Biochemist: The target is the S23 ribosomal protein from Geoalkalibacter, possibly just one domain of it: MEKPHKKLNVWQKAVDLSVDTYRITESFPKSELFGLVSQMRRAAVSVSANIAEGAARTGPKDQLHFLNIARALLSELDTHLEIALRIKFVSGTDAQLVSSLMTDVDRLLYGYMKSVRKLVS

The starting minibinder is: MPENLSEDELFDLYHRRKANYKAVGESLSDDAGYDDEADYSPEDKARLDRAEALMLAARSRAFARFD

In silico complex, binder last:
């Protein structure tokens, strides 16, 4: 049986976000390999990882903890992307694509967290 | 919005629209009764969709400066 998080649209979108973050950071200056490239890739991968961790927990408070970490990591990645855009490491077109995926993940996280909150008593 | 907004003004607009979109989404996630986007009432979906459209429009203007 497939792991519970693999059935979630939010997890699938977070993986897509990670893939596109890797793609757009390939064109960054090599001097940033251990700087902004590393920071962005870590944040993006951690979004999907924390969603998966939340989905694996049985207690709704534990689930919300990891989902809130995922939301915070999205905010971190959003900041990194805006910096990358303004210093011209990424094009407006590529930044729009990655931003759109972050918006999709945010929107799905609100729905998922709403469903988990209904279980808290 | 005026067509000659500075880069700073375009990003200020984008940040305001993004903050509003996030506030609407958080507000709707706190309401009882819905498990995902498909279960929003038509009115709540329209609120979220309008806030998103405004954010996307502002984002498009701001990001286009870098193409």

Structural biologist: Every structure and every change in binding here is a computed prediction, unconfirmed by measurement.

Biochemist: How would you describe the impact of F to L at binder position 66?

Structural biologist: Negative, most likely. In the binder's terminal loop, F66 rests against the target's L85, R86 and K88 and shares a backbone hydrogen bond with its G92. With leucine, the binder cannot be placed reliably, so the smaller side chain may fill this spot less well.

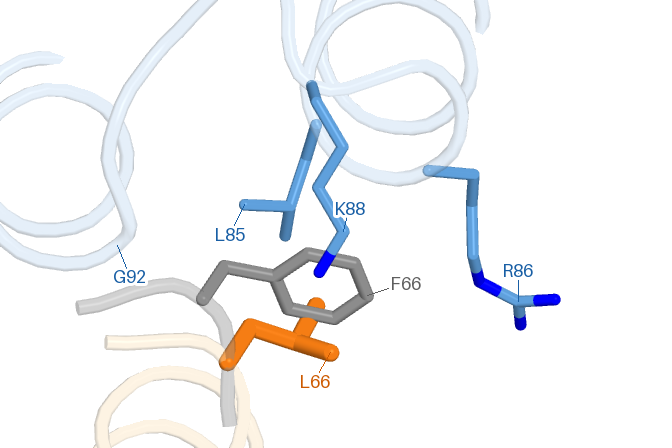
F to L at position 66 beside target L85, R86, K88 and G92, with the old side chain gray, the new one orange and target residues blue. In every panel, a dashed line is a polar contact in that particular model; the text follows the consensus of the predictions, so the two can differ.

Biochemist: Would F to L at 66, together with D to Q at 67, disrupt binding?

Structural biologist: Yes, binding is predicted to suffer. The binder's D67 hydrogen-bonds to target G92 and T93, but the variant's placement is too uncertain to say what glutamine does. Leucine is unfavorable alone, so glutamine's share is unknown.

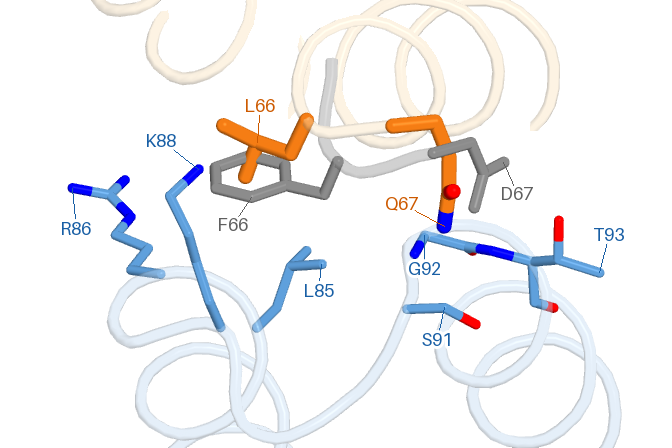
F to L at 66 and D to Q at 67, near target L85, R86, K88, G92 and T93.

Biochemist: Does Y to E at position 34 enhance affinity over the parent sequence?

Structural biologist: Yes, predicted affinity rises. The loop tyrosine lies against target K114, whereas glutamate only grazes target K118. No salt bridge appears, though a negative charge may suit these lysine-rich surroundings. This variant becomes the parent sequence.

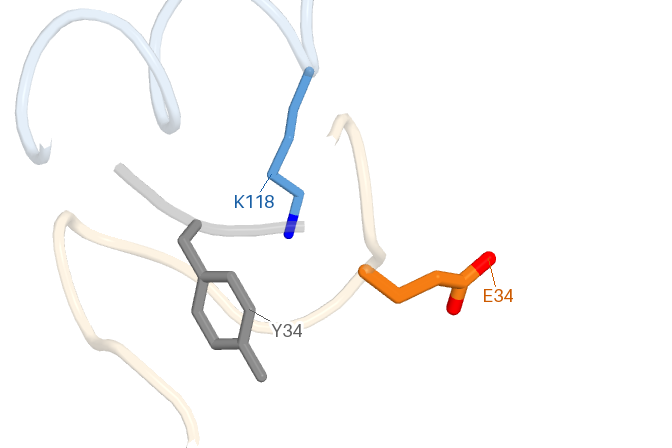
Y to E at 34 near target K118, with the old binder laid onto the new pose.

Biochemist: What is the impact of D to M at 36 with L to D at 48?

Structural biologist: Strongly negative, most likely. The binder's loop residue D36 has no lasting target contact, while L48, in its second helix, leans on target R107. The variant has no dependable placement. Losing that nonpolar contact could matter, but the substitutions cannot be separated.

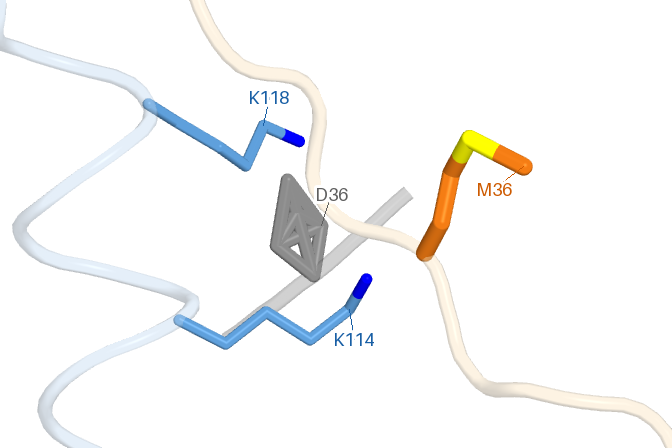
D to M at 36 near target K114 and K118, with the variant laid onto the earlier design's pose.

Biochemist: Would G to L at 33 with D to N at 36 disrupt binding?

Structural biologist: Yes, the model has it weakening. The binder's G33 loses its backbone hydrogen bond to target K118, which both new residues merely brush. The loop may need glycine's flexibility, aspartate's charge, or both.

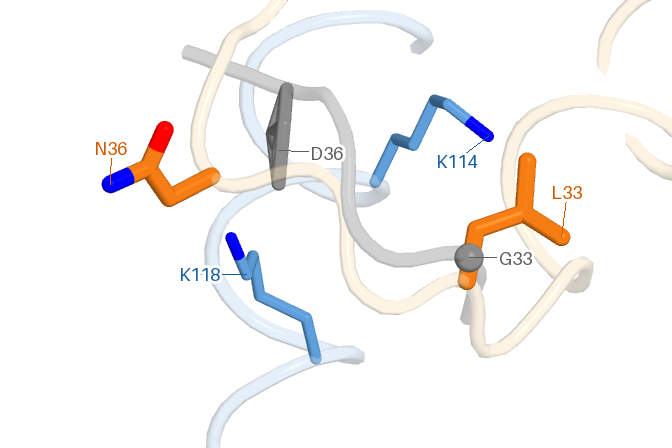
G to L at 33 and D to N at 36, near target K114 and K118.

Biochemist: Does F to G at position 11 improve affinity?

Structural biologist: No, computed affinity is diminished. From the binder's first helix, F11 covers target E82, L85 and R86, and glycine has no side chain to replace it. The binder's H15 also stops resting on target E82, and its F66 loses the bond to G92. New contacts with target D78 and S99 apparently fail to compensate.

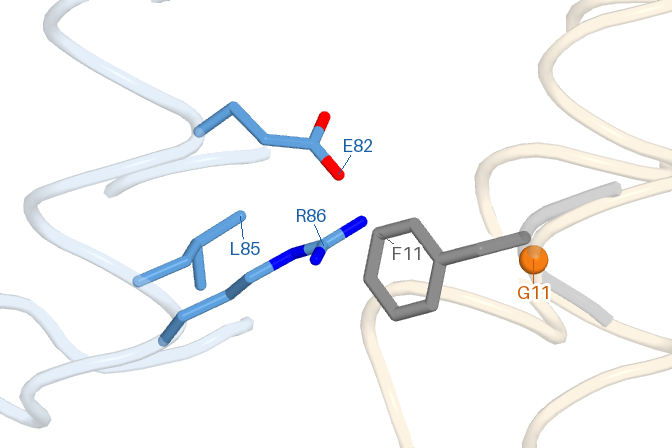
F to G at 11, beside target E82, L85 and R86.

Biochemist: How would you describe F to M at 11 combined with E to S at 34?

Structural biologist: Negative for binding, most likely. Methionine keeps the contact with target E82 but not L85 or R86, and the binder's F66 again loses its bond to G92. Serine settles against target K114, without glutamate's charge. Either substitution could be responsible.

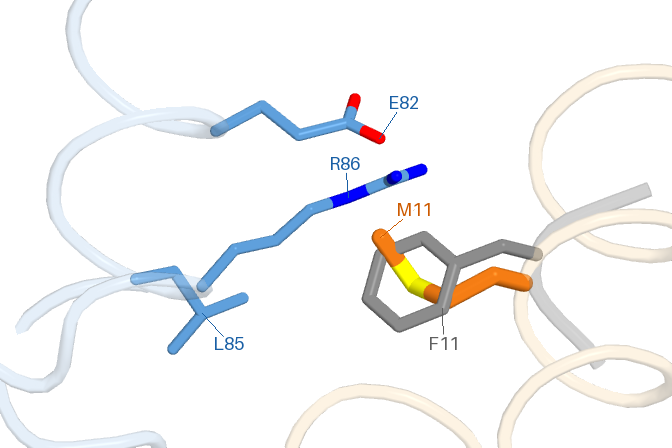
F to M at 11, beside target E82, L85 and R86.

Biochemist: Would F to A at position 11 disrupt binding?

Structural biologist: Yes, severely, by prediction. Alanine keeps no steady hold on the target, suggesting that this patch needs the ring's broad surface. The contacts don't explain why it fares worse than glycine.

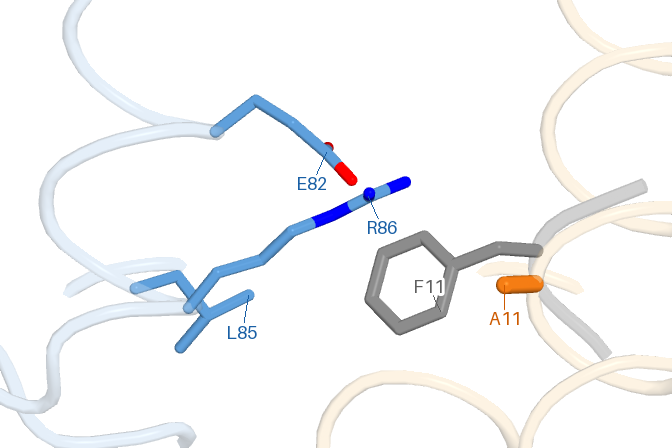
F to A at 11, beside target E82, L85 and R86.

Biochemist: Does L to E at position 28 enhance affinity?

Structural biologist: No, modelled affinity falls sharply, and the binder's placement becomes uncertain. L28, in the first helix, only skims target K114, which hardly explains such a loss. Perhaps its nonpolar character supports the binder's own fold.

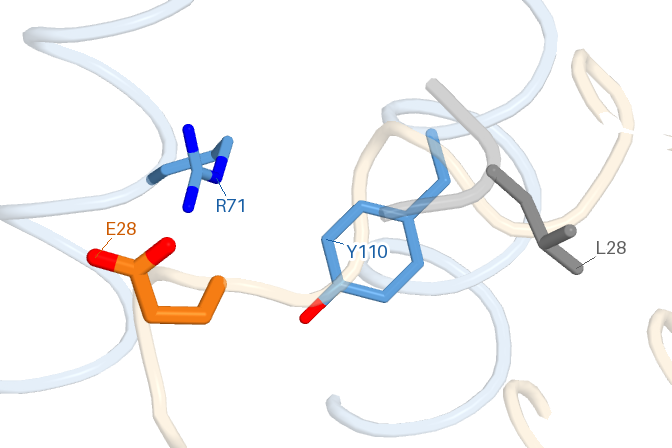
L to E at 28 near target R71 and Y110, with the variant laid onto the earlier design's pose.

Biochemist: What is the impact of L to E at 28 plus A to L at 32?

Structural biologist: Strongly negative, most likely. The binder's A32, in the same helix, just reaches target K118, and again no reliable complex emerges. Glutamate alone does comparable damage, so we learn only that leucine doesn't rescue it.

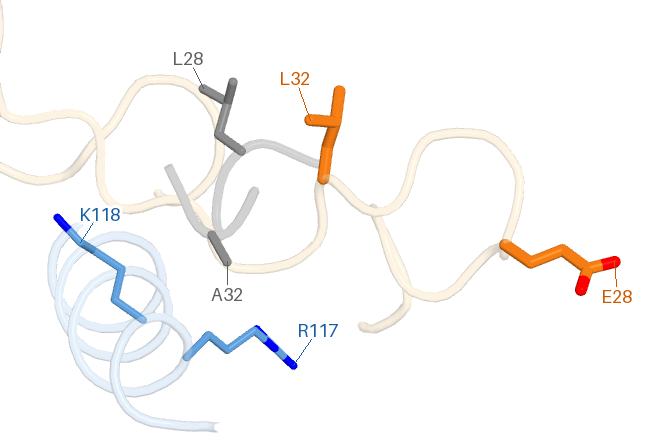
L to E at 28 and A to L at 32 near target R117 and K118, with the variant laid onto the earlier design's pose.

Biochemist: Would F to L at 66 disrupt binding now that the parent sequence carries E34?

Structural biologist: Yes, weaker binding is expected. Leucine still meets target L85 and R86, but its backbone bonds to K88 instead of G92, and the binder's F63 loses touch with G92. A short, branched side chain may seat this end less snugly.

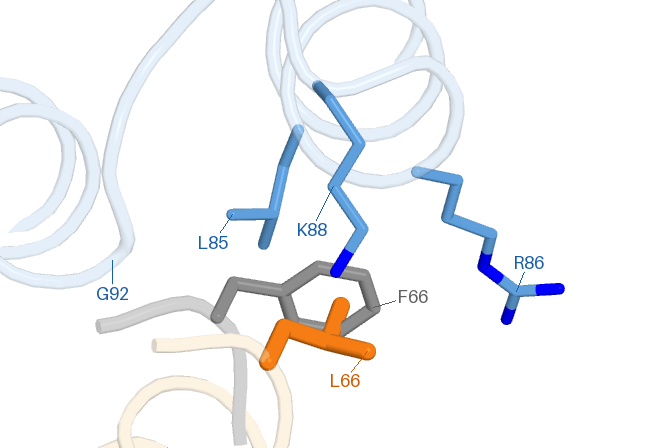
F to L at 66, beside target L85, R86, K88 and G92.

Biochemist: Does L to M at position 28 raise affinity?

Structural biologist: No, it is predicted to be comparable. A glancing contact with target K114 becomes a backbone hydrogen bond, and the binder's A32 now rests against that lysine. Methionine presumably preserves the nonpolar character that glutamate lacks. The parent sequence stays.

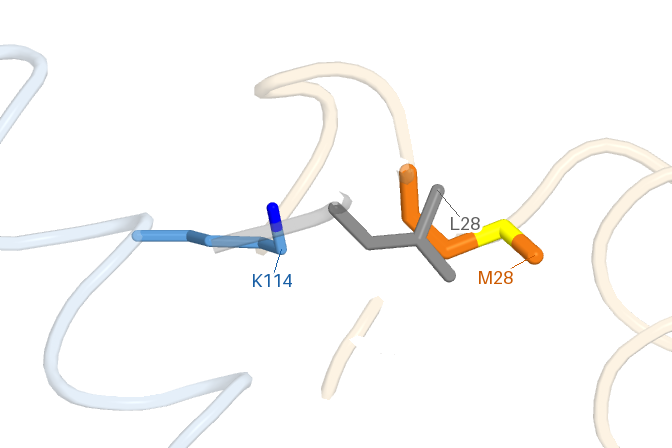
L to M at 28, beside target K114.

Biochemist: How does D to A at position 30 affect binding?

Structural biologist: Negligibly, most likely. The first helix gives up a salt bridge to target R117, while the binder's F66 gains contact with target K88. That bridge seems dispensable, as exposed ones often are, but the parent sequence keeps aspartate.

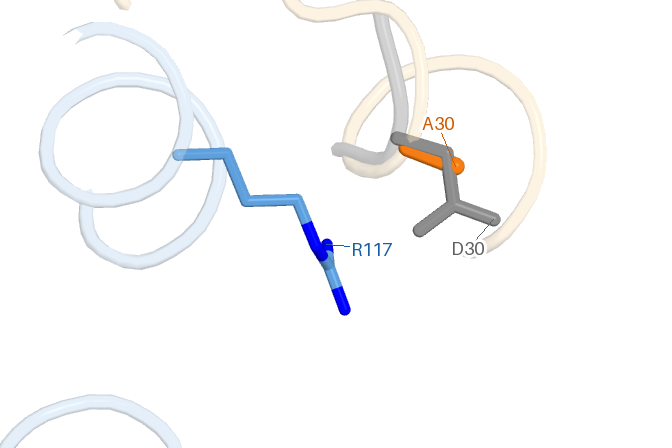
D to A at 30, beside target R117.

Biochemist: Would F to M at position 66 disrupt binding?

Structural biologist: No, binding looks undisturbed in the model, and the parent sequence is unchanged. Like leucine, methionine contacts target L85 and R86 and swaps the G92 backbone bond for one to K88, so that swap alone cannot explain leucine's penalty. The longer, flexible chain may fit better.

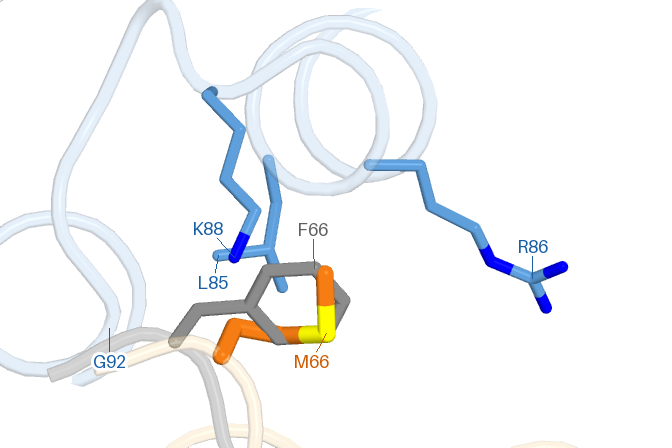
F to M at 66, beside target L85, R86, K88 and G92.

Biochemist: Does F to Y at position 66 enhance affinity?

Structural biologist: Yes, the prediction is for tighter binding. Tyrosine retains phenylalanine's contacts with target L85, R86 and G92 and also reaches K88. The binder's D36 and E37 gain backbone hydrogen bonds to target K118. A ring with a polar tip plausibly suits this partly charged patch. Y66 joins the parent sequence.

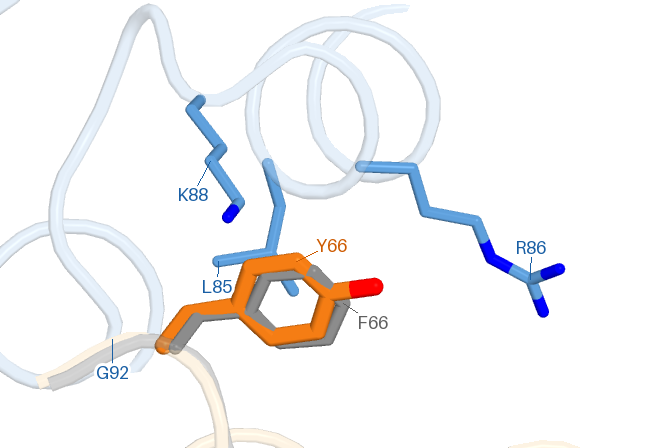
F to Y at 66, beside target L85, R86, K88 and G92.

Biochemist: What is the impact of E to Y at 26 with S to I at 29?

Structural biologist: Positive, most likely. Both sit in the first helix, and the binder shifts on the target. Position 26 trades a salt bridge with target R71 for a hydrogen bond to D106 and packing against D106 and Y110. Position 29 keeps target Y110, adds G111, and moves its backbone bond from R117 to K114. The binder's H15 and Y21 lose packing, but the added nonpolar surface may outweigh that. Both substitutions enter the parent sequence, and neither can take sole credit.

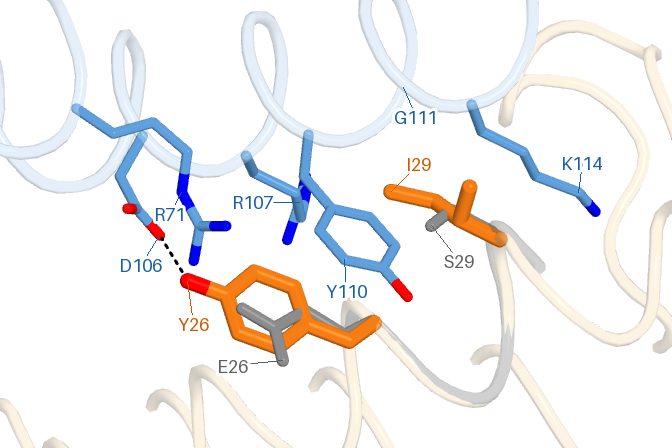
E to Y at 26 and S to I at 29 near target R71, D106, Y110, G111 and K114, with the old binder laid onto the new pose.

Biochemist: Would D to V at position 35 disrupt binding?

Structural biologist: No, computed binding is about the same. The loop aspartate has no steady partner, whereas valine nestles against target L108 and G111. The binder's I29 and D30 lose backbone bonds to target K114, while D30 gains a salt bridge to it. These changes may cancel, and valine is not kept.

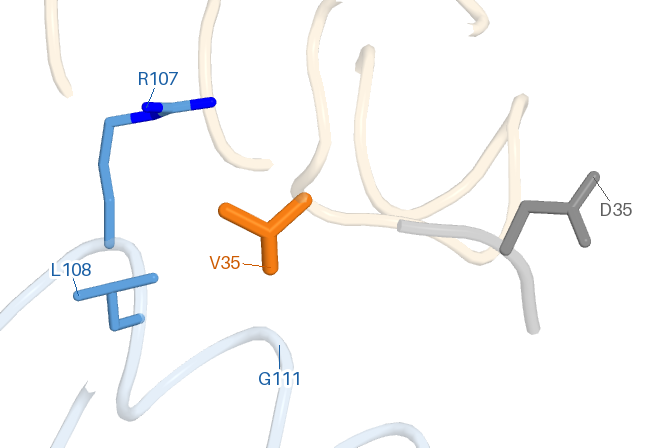
D to V at 35 near target R107, L108 and G111, with the old binder laid onto the new pose.

Biochemist: Does S to T at 6 with G to S at 25 enhance affinity?

Structural biologist: No, expected affinity is comparable. Loop position 6 makes no lasting target contact either way. In the first helix, S25 hydrogen-bonds to target R107, which glycine scarcely reaches. The binder's Y21 regains target T103, but its Y26 loses packing against D106, perhaps offsetting the gains. Neither substitution is retained.

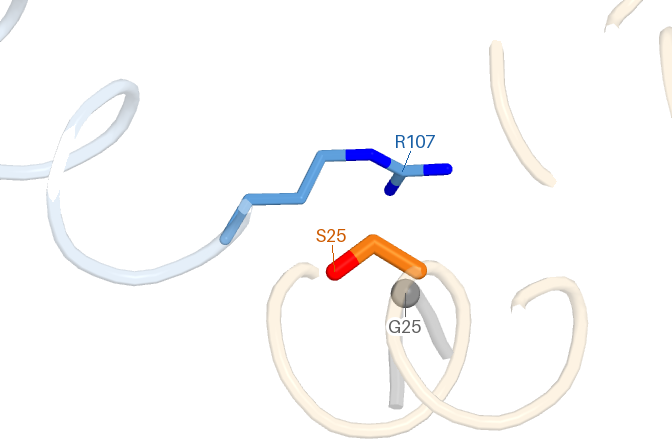
G to S at 25, beside target R107.

Biochemist: Which design comes out best overall?

Structural biologist: The one carrying Y26, I29, E34 and Y66, predicted to bind far better than the starting design, with a confidently modelled interface: MPENLSEDELFDLYHRRKANYKAVGYSLIDDAGEDDEADYSPEDKARLDRAEALMLAARSRAFARYD

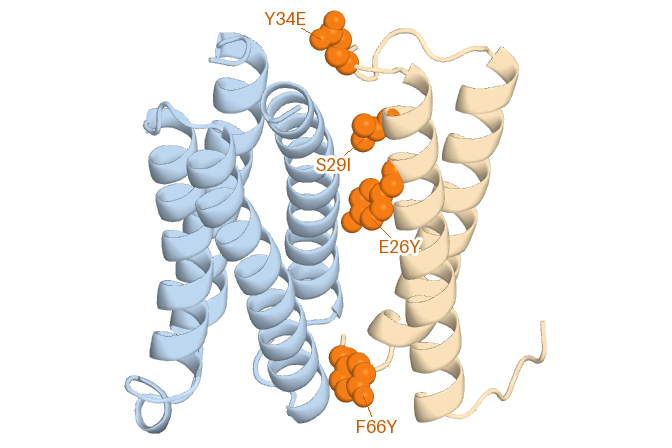
The whole final complex, with the target pale blue, the binder pale orange and side chains that differ from the start as orange spheres.

Biochemist: What does this target want from a binder?

Structural biologist: The predictions favor aromatic rings around target L85 and R86: phenylalanine at binder position 11 and tyrosine at 66. Alongside, the binder's F63 covers target L85, G92, A95 and Q96, and its D67 hydrogen-bonds to G92 and T93. Around target D106, Y110 and G111, they favor tyrosine at 26 paired with isoleucine at 29.

They also favor a flexible, acidic binder loop, with G33, E34, D36 and E37 near the target's lysines and R107. The binder's D8 and K18 form salt bridges to target R86 and D78, though their value is untested.

They argue against small residues at 11, leucine at 66 and glutamate at 28, where leucine or methionine serves. The paired substitutions at 33 and 36, and at 36 and 48, are also best avoided. An extra contact alone, as at 25 or 35, need not improve predicted binding.